The target was a protein containing a PTS EIIA type-2 domain, a fold known from bacterial sugar phosphotransferase systems.

Target sequence: MSALLSEILDPKLVILELREETAAEAILEIVERLRDHGLVQDYYRLADAVMEREGRTSTNTGEGVAFPHARTDLVDRIILGIGRSTAGIRFGHSKDLVHLIFLVGVPQRRVTDYLVCVGALARVVKEKTRRDALMAATTAEEFVEQLREGAHLVE

The site combined a helical stretch from Val111 to Lys126, rich in small and hydrophobic residues, with two largely polar loops, Thr57 to Glu63 and Phe91 to Asp96. Strands contributed Phe67, His69 and Arg71.

The starting binder had 67 residues and two helices: SMTEEERQAKAEQLKERYAYLKQFLADIVEELQNAGGEYSPQQIKGYAASFRVLIQLVKDSIDKTEQ

Computed backbone of the complex, before any changes:
Amino acid sequence: MSALLSEILDPKLVILELREETAAEAILEIVERLRDHGLVQDYYRLADAVMEREGRTSTNTGEGVAFPHARTDLVDRIILGIGRSTAGIRFGHSKDLVHLIFLVGVPQRRVTDYLVCVGALARVVKEKTRRDALMAATTAEEFVEQLREGAHLVE
Amino acid sequence: SMTEEERQAKAEQLKERYAYLKQFLADIVEELQNAGGEYSPQQIKGYAASFRVLIQLVKDSIDKTEQ
Repeated sequence: MSALLSEILDPKLVILELREETAAEAILEIVERLRDHGLVQDYYRLADAVMEREGRTSTNTGEGVAFPHARTDLVDRIILGIGRSTAGIRFGHSKDLVHLIFLVGVPQRRVTDYLVCVGALARVVKEKTRRDALMAATTAEEFVEQLREGAHLVE
Repeated sequence: SMTEEERQAKAEQLKERYAYLKQFLADIVEELQNAGGEYSPQQIKGYAASFRVLIQLVKDSIDKTEQ
């Protein structure tokens, strides 16, 4: 299912190197990028919803990837913000650091889109070669192209 | 041999990984219940595929036997 991912992937929504070093601060940094591009107005409530959801059950997969998200009508369609951290950020109680953060906002009645989006992203990033290429990308455009190629090849 | 502290940390990681998988499955179940029969076989296959891939991604982090 690469059509959904192709529609919501945008190089402008990719932060190639997060400034922040904690999960909460990284989530806010990504949400501020989404606000800056008009995808959410009430950004602090979105960030709070994502942080609260992450706090209940961490989305840290243990392979350097996390999917912090919120089911909320603060957005009218699924949105995706992406952050990369070379040093890694701790999510939850695990000592496995997260280097690739895929933050998803989805309307409450559209949780299907979240489930499919995570599946498509996971299909790409389960391959170490793809994770390595994403970490090596030098521009947001290259980063997004790696995701698009991974989604099509795995499809 | 592992210390008690190391053993406890691994147990917490396992609990977190299983809690995430459990929540993802719960989200799938809730969506199927809310759809009421408006779902298609293609949607069900998509959810199953998403869950299977997420299991694989999490399982690989647990099953690092070279460590």

It could not be placed on the target with confidence. All structures and outcomes here were computed, and none was measured experimentally.

## Mutant 1: Asp27→Val

Asp27→Val, in the binder's first helix, scored below the starting design, which remained the running best. Neither had a reliable pose, so contacts could not explain the result.

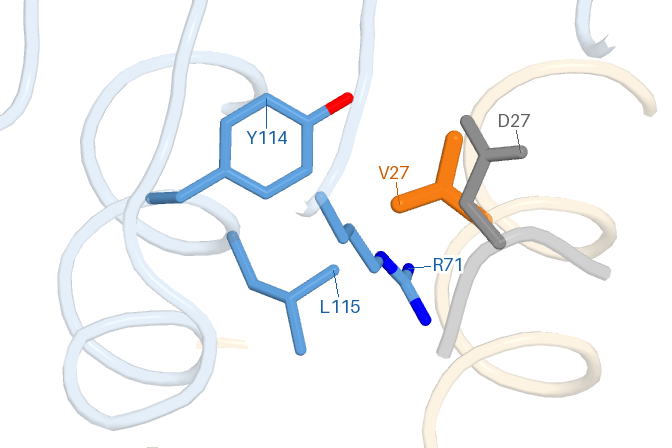
Asp27→Val near target Arg71, Tyr114 and Leu115, with the old binder laid onto the new pose, the old side chain gray, the new one orange and target residues blue. Here and below, any dashes link polar atoms that lie close in one sampled model; a bond that most other predictions lack is treated as absent in the text.

## Mutant 2: Tyr20→His

The calculation also disfavored Tyr20→His in the first helix. The smaller, more polar ring left the binder's placement uncertain, with no dependable contacts to compare.

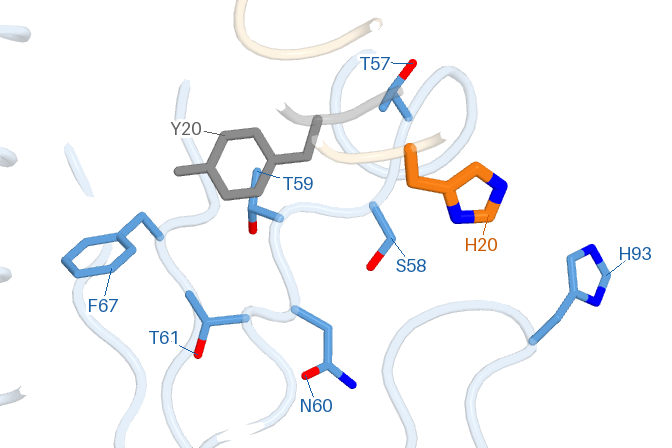
Tyr20→His near target Thr57 to Thr61, Phe67 and His93.

## Mutant 3: Val53→Ala

Val53→Ala, in the second helix, gave a better predicted binder and became the running best. A well-defined pose emerged, with Ala53 resting against target Ala122 and Arg123. Alanine is smaller than valine and more comfortable in a helix, so it may have let the binder and target helices approach closely.

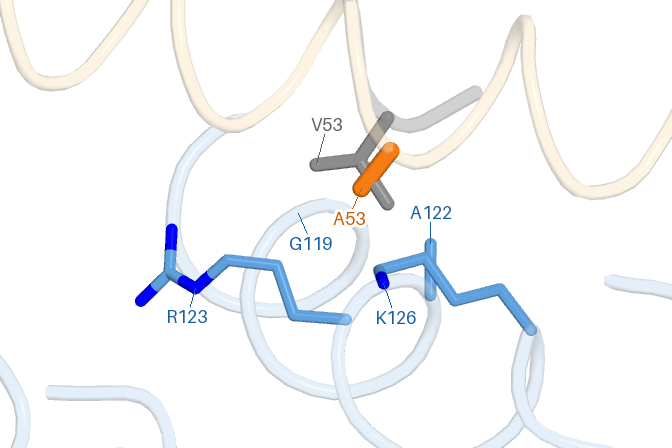
Val53→Ala near target Gly119, Ala122, Arg123 and Lys126.

## Mutant 4: Leu57→Phe

Leu57→Phe scored below the new running best. This second-helix leucine had nestled among target Thr61, Glu63, Val65, Phe67, Val125 and Lys126. With phenylalanine the pose became uncertain, suggesting that the space could not accommodate a larger, rigid ring.

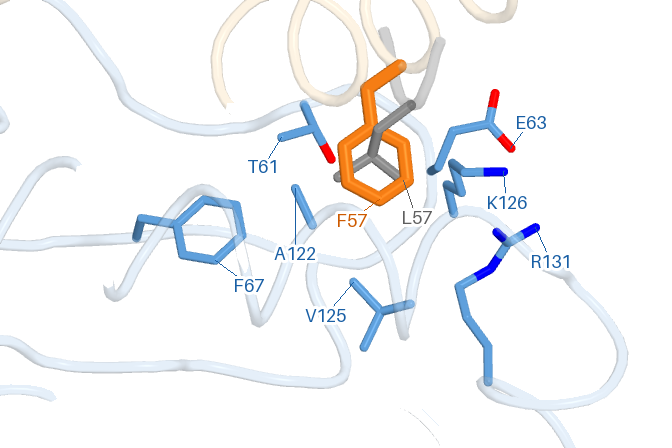
Leu57→Phe near target Thr61, Glu63, Phe67, Val125 and Lys126.

## Mutant 5: Tyr20→Asp

Tyr20→Asp made a far poorer predicted binder. In the running best, the tyrosine lay against target Thr59 and Phe67 and hydrogen-bonded to Tyr114. The mutant had no reliable placement, perhaps because aspartate fell short of these partners and brought charge to a partly nonpolar surface.

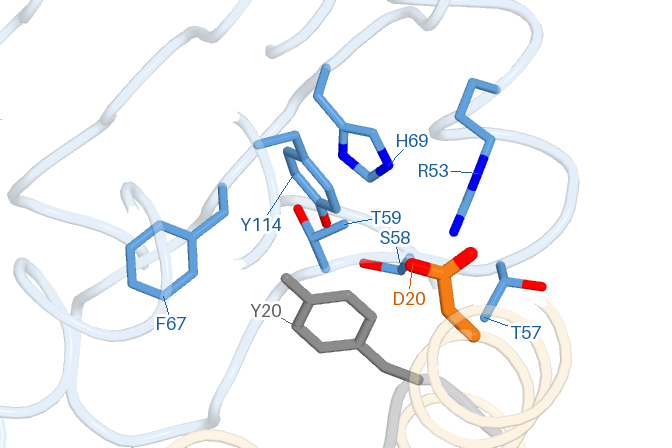
Tyr20→Asp, laid onto the earlier pose, near target Thr59, Phe67 and Tyr114.

## Mutant 6: Gln42→Glu

Gln42→Glu scored about level with the running best and was not kept. Neither side chain made a lasting target contact from this second-helix position, which probably explained why the added charge mattered little.

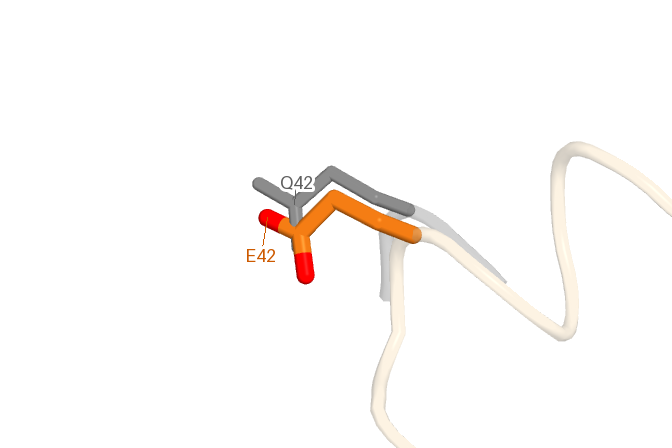
Gln42→Glu, with no target residue close enough to be drawn.

## Mutant 7: Tyr47→Val

The calculation strongly disfavored Tyr47→Val in the second helix. Tyrosine had leaned on target Thr112 and Leu115 and hydrogen-bonded to the threonine. Valine offered neither that reach nor a hydroxyl, a likely reason the binder lost its defined pose.

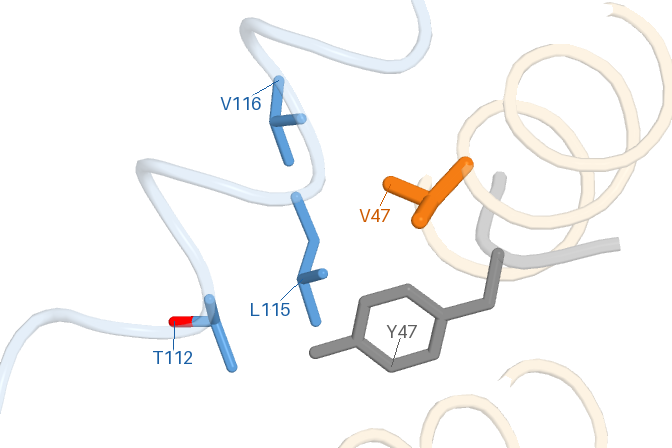
Tyr47→Val near target Thr112, Leu115 and Val116.

## Mutant 8: Glu16→Tyr

Glu16→Tyr, in the first helix, left the prediction essentially unchanged and was set aside. Glutamate had touched target Gly92 and His93, hydrogen-bonding to the His93 side chain and the backbone of His93 and Ser94. Tyrosine retained only packing against His93, so those hydrogen bonds appeared dispensable.

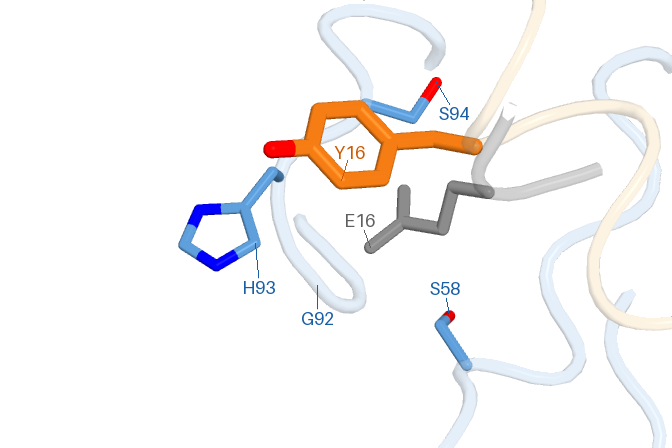
Glu16→Tyr near target Gly92, His93 and Ser94.

## Mutant 9: Glu30→Asp

Glu30→Asp was neither favored nor disfavored, and the running best stood. Shortening this first-helix side chain broke its salt bridge with target Arg71 and left it without a steady partner. The ion pair apparently contributed little, as is common where water competes for the charges.

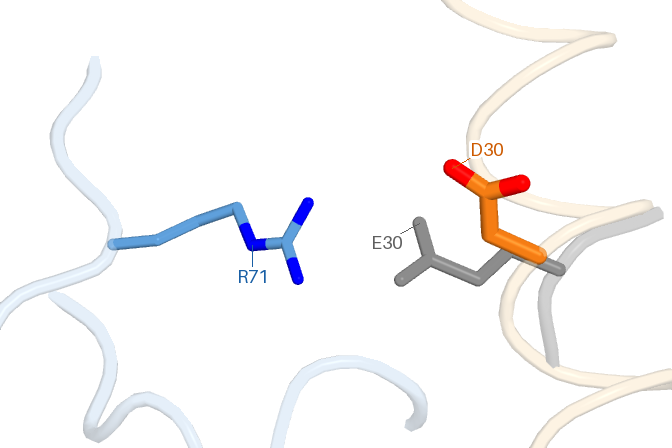
Glu30→Asp near target Arg71.

## Mutant 10: Phe24→Val

Phe24→Val produced a poorer predicted binder. The ring had reached from the first helix to target Tyr114, Leu115 and Val118, whereas valine made no persistent contact. Binder Leu54 gained contact with target Ala122, but this seemingly could not make up for uncovering the hydrophobic patch.

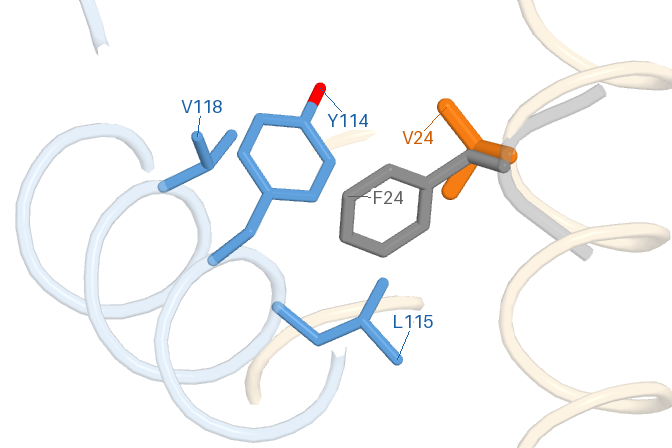
Phe24→Val near target Tyr114, Leu115 and Val118.

## Mutant 11: Ala19→Glu

Ala19→Glu scored on a par with the running best and was not carried forward. Both residues only grazed target Thr57, consistent with a first-helix position at the rim of the interface, with room for a longer, charged side chain.

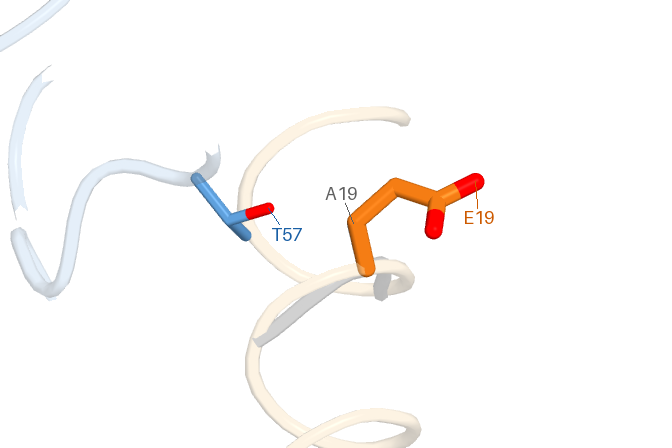
Ala19→Glu near target Thr57.

## Mutant 12: Ile28→Val

Ile28→Val, in the first helix, scored below the running best. Valine still touched target Leu115, while binder Ser61 gained a hydrogen bond to the target Gly62 backbone and binder Glu30 lost its salt bridge with target Arg71. Losing that bridge had been harmless in Glu30→Asp, so looser packing by the smaller side chain seemed the likelier cause, though the contacts did not settle it.

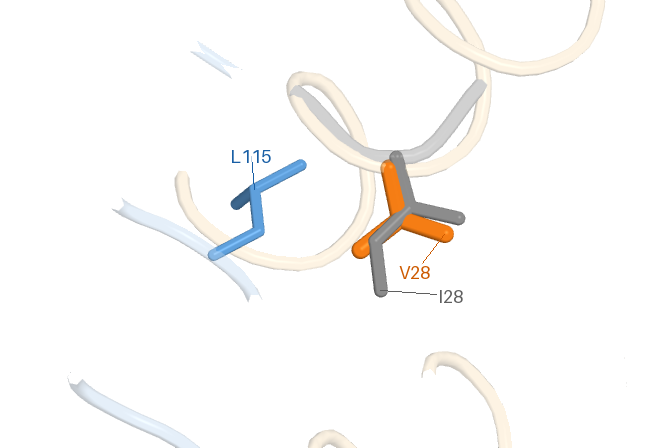
Ile28→Val near target Leu115.

## Mutant 13: Ser50→Ala

The calculation was indifferent to Ser50→Ala, so serine stayed. From the second helix it had brushed target Leu115, Val116, Gly119 and Arg123, while alanine settled against Gly119. The hydroxyl seemed unnecessary, with either small residue fitting opposite the glycine.

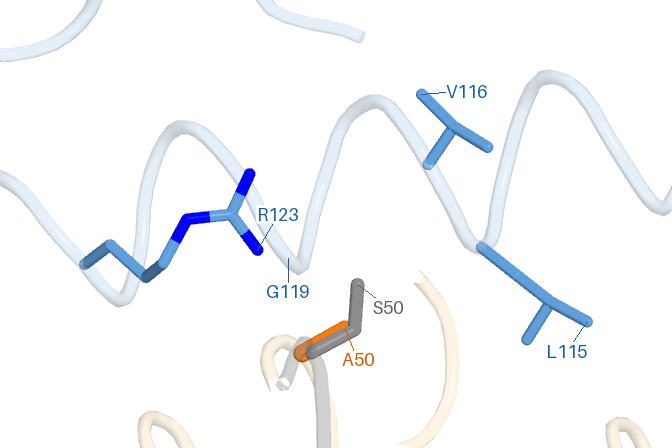
Ser50→Ala near target Leu115, Val116, Gly119 and Arg123.

## Mutant 14: Ser61→Phe

Ser61→Phe scored far below the running best. Late in the second helix, serine had sat against target Gly62 and Glu63, with its backbone hydrogen-bonded to Glu63. The mutant could not be placed reliably, plausibly because the bulky ring prevented such a close approach to the loop.

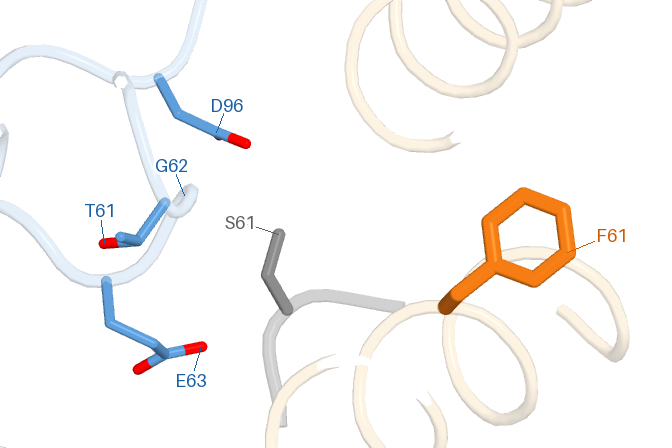
Ser61→Phe, laid onto the earlier pose, near target Thr61, Gly62, Glu63 and Asp96.

## Mutant 15: Gln23→Val

Gln23→Val, in the first helix, was strongly disfavored. Glutamine had made only glancing contact with target Arg53, yet the mutant lacked a dependable pose. The contacts did not explain so large an effect, although valine's low helix propensity may have contributed.

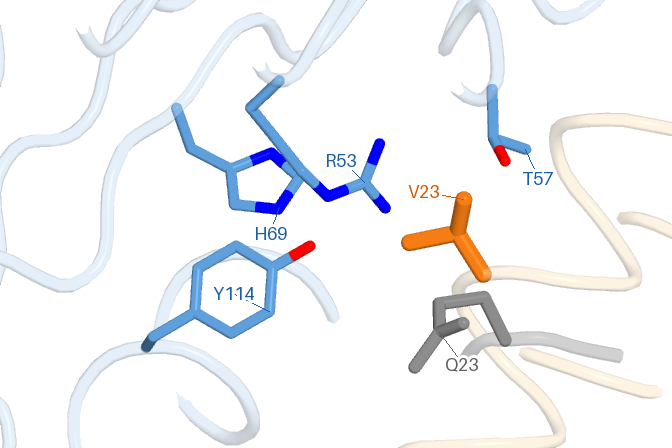
Gln23→Val, laid onto the earlier pose, near target Arg53, Thr57, His69 and Tyr114.

## Mutant 16: Arg17→Asp

A far poorer predicted binder resulted from Arg17→Asp in the first helix. Arginine had touched target Gly62, hydrogen-bonded to Ser94 and formed a salt bridge with Asp96. With aspartate the pose became uncertain, perhaps because it was too short to reach the loops and was repelled by Asp96.

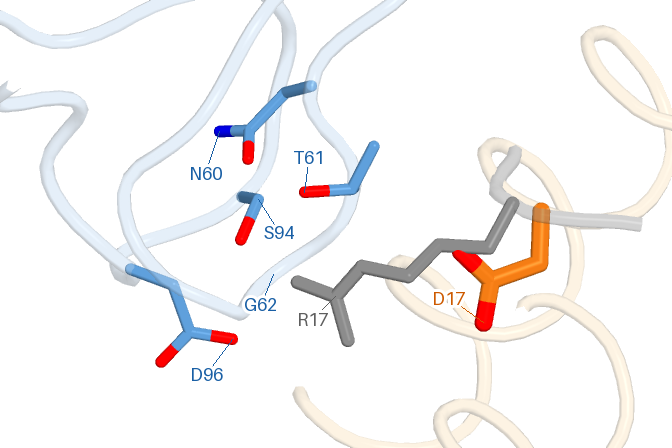
Arg17→Asp, laid onto the earlier pose, near target Gly62, Ser94 and Asp96.

## Mutant 17: Leu54→Ile

The calculation disfavored Leu54→Ile in the second helix. Leucine had lightly touched target Thr61, Phe67 and Ala122, whereas isoleucine pressed against Ala122 alone. Binder Glu31 and Ala49 gained contacts with target Thr112 and Arg123, respectively, but binder Tyr20, Phe24 and Val58 lost theirs with target Phe67, Tyr114 and Thr61. Branching nearer the backbone may have disturbed packing across the interface.

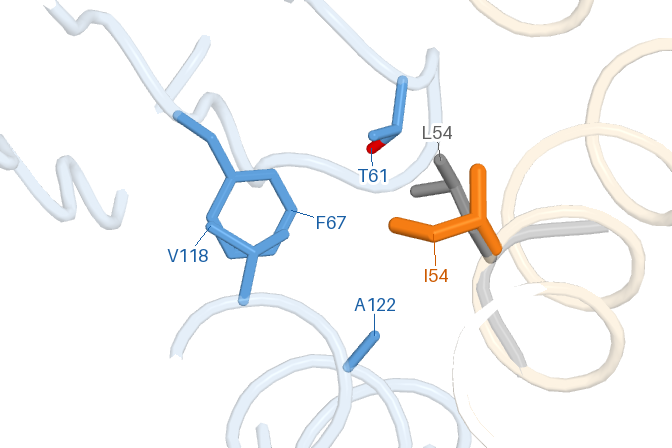
Leu54→Ile near target Thr61, Phe67, Val118 and Ala122.

## Mutant 18: Arg17→Tyr

Arg17→Tyr scored far above the running best and replaced it. Tyrosine gave up arginine's contacts with target Gly62, Ser94 and Asp96 and lay along Thr57, Ser58, Thr59 and Asn60 instead.

The pose shifted. Binder Glu6 gained packing and a salt bridge with target Lys95, and binder Lys10 hydrogen-bonded to the target Gly62 backbone. Binder Glu16 lost its bond to the target Ser94 backbone, and binder Tyr20 left target Thr59 and Phe67. Taken with the aspartate result, this suggested that position 17 benefited from reach and a broad packing surface, and did not require positive charge.

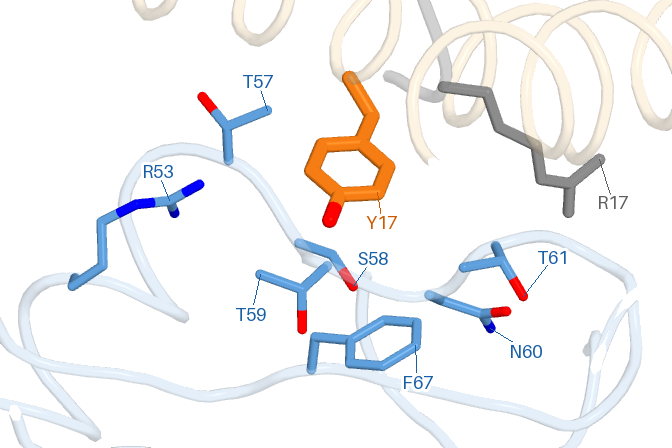
Arg17→Tyr near target Thr57, Ser58, Thr59 and Asn60.

## What the predictions favored

The best design overall carried Val53→Ala and Arg17→Tyr. It was a far better predicted binder than the start, with a confidently modelled interface.

Final sequence: SMTEEERQAKAEQLKEYYAYLKQFLADIVEELQNAGGEYSPQQIKGYAASFRALIQLVKDSIDKTEQ

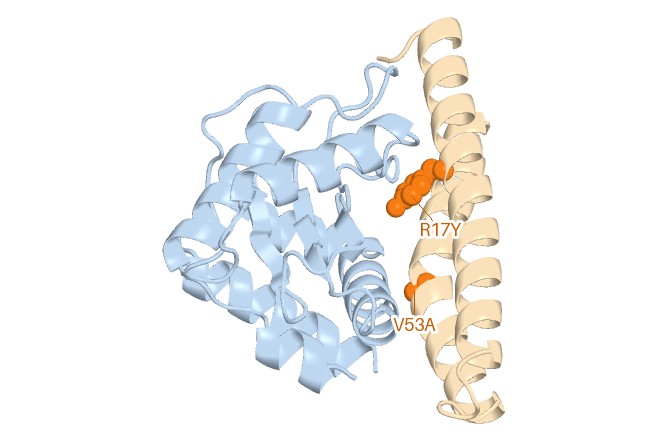
The final complex, with the target pale blue, the binder pale orange and the side chains from Arg17→Tyr and Val53→Ala as orange spheres.

The predictions favored large aromatic and aliphatic side chains against the target's Val111 to Val116 patch. In the final model, binder Phe24, Ile28 and Tyr47 covered it, helped by the untested Leu32, Tyr39 and Phe51. Leucine was preferred to the alternatives tried at binder positions 54 and 57, beside target Ala122. Close approaches suited small residues, with Ala53 facing the target helix and Ser61 the target loop around Gly62.

Along the target's Thr57 to Asn60 stretch, the calculation favored tyrosine at binder position 17. Binder Tyr20, preferred to histidine and aspartate, finished against target Arg53 and Thr57. Binder Glu6, Lys10, Glu31 and Lys64 formed salt bridges with target Lys95, Asp96, Arg71 and Glu63, respectively, though none was tested by mutation. Binder positions 16, 19, 30, 42 and 50 each tolerated the one change tried.

Overall, the predictions favored a binder with aromatic rings at positions 17, 20, 24 and 47 and small residues at 53 and 61. They disfavored phenylalanine at 57 or 61, aspartate at 17 or 20, isoleucine at 54, and valine at 23, 24, 27, 28, 47 or 53.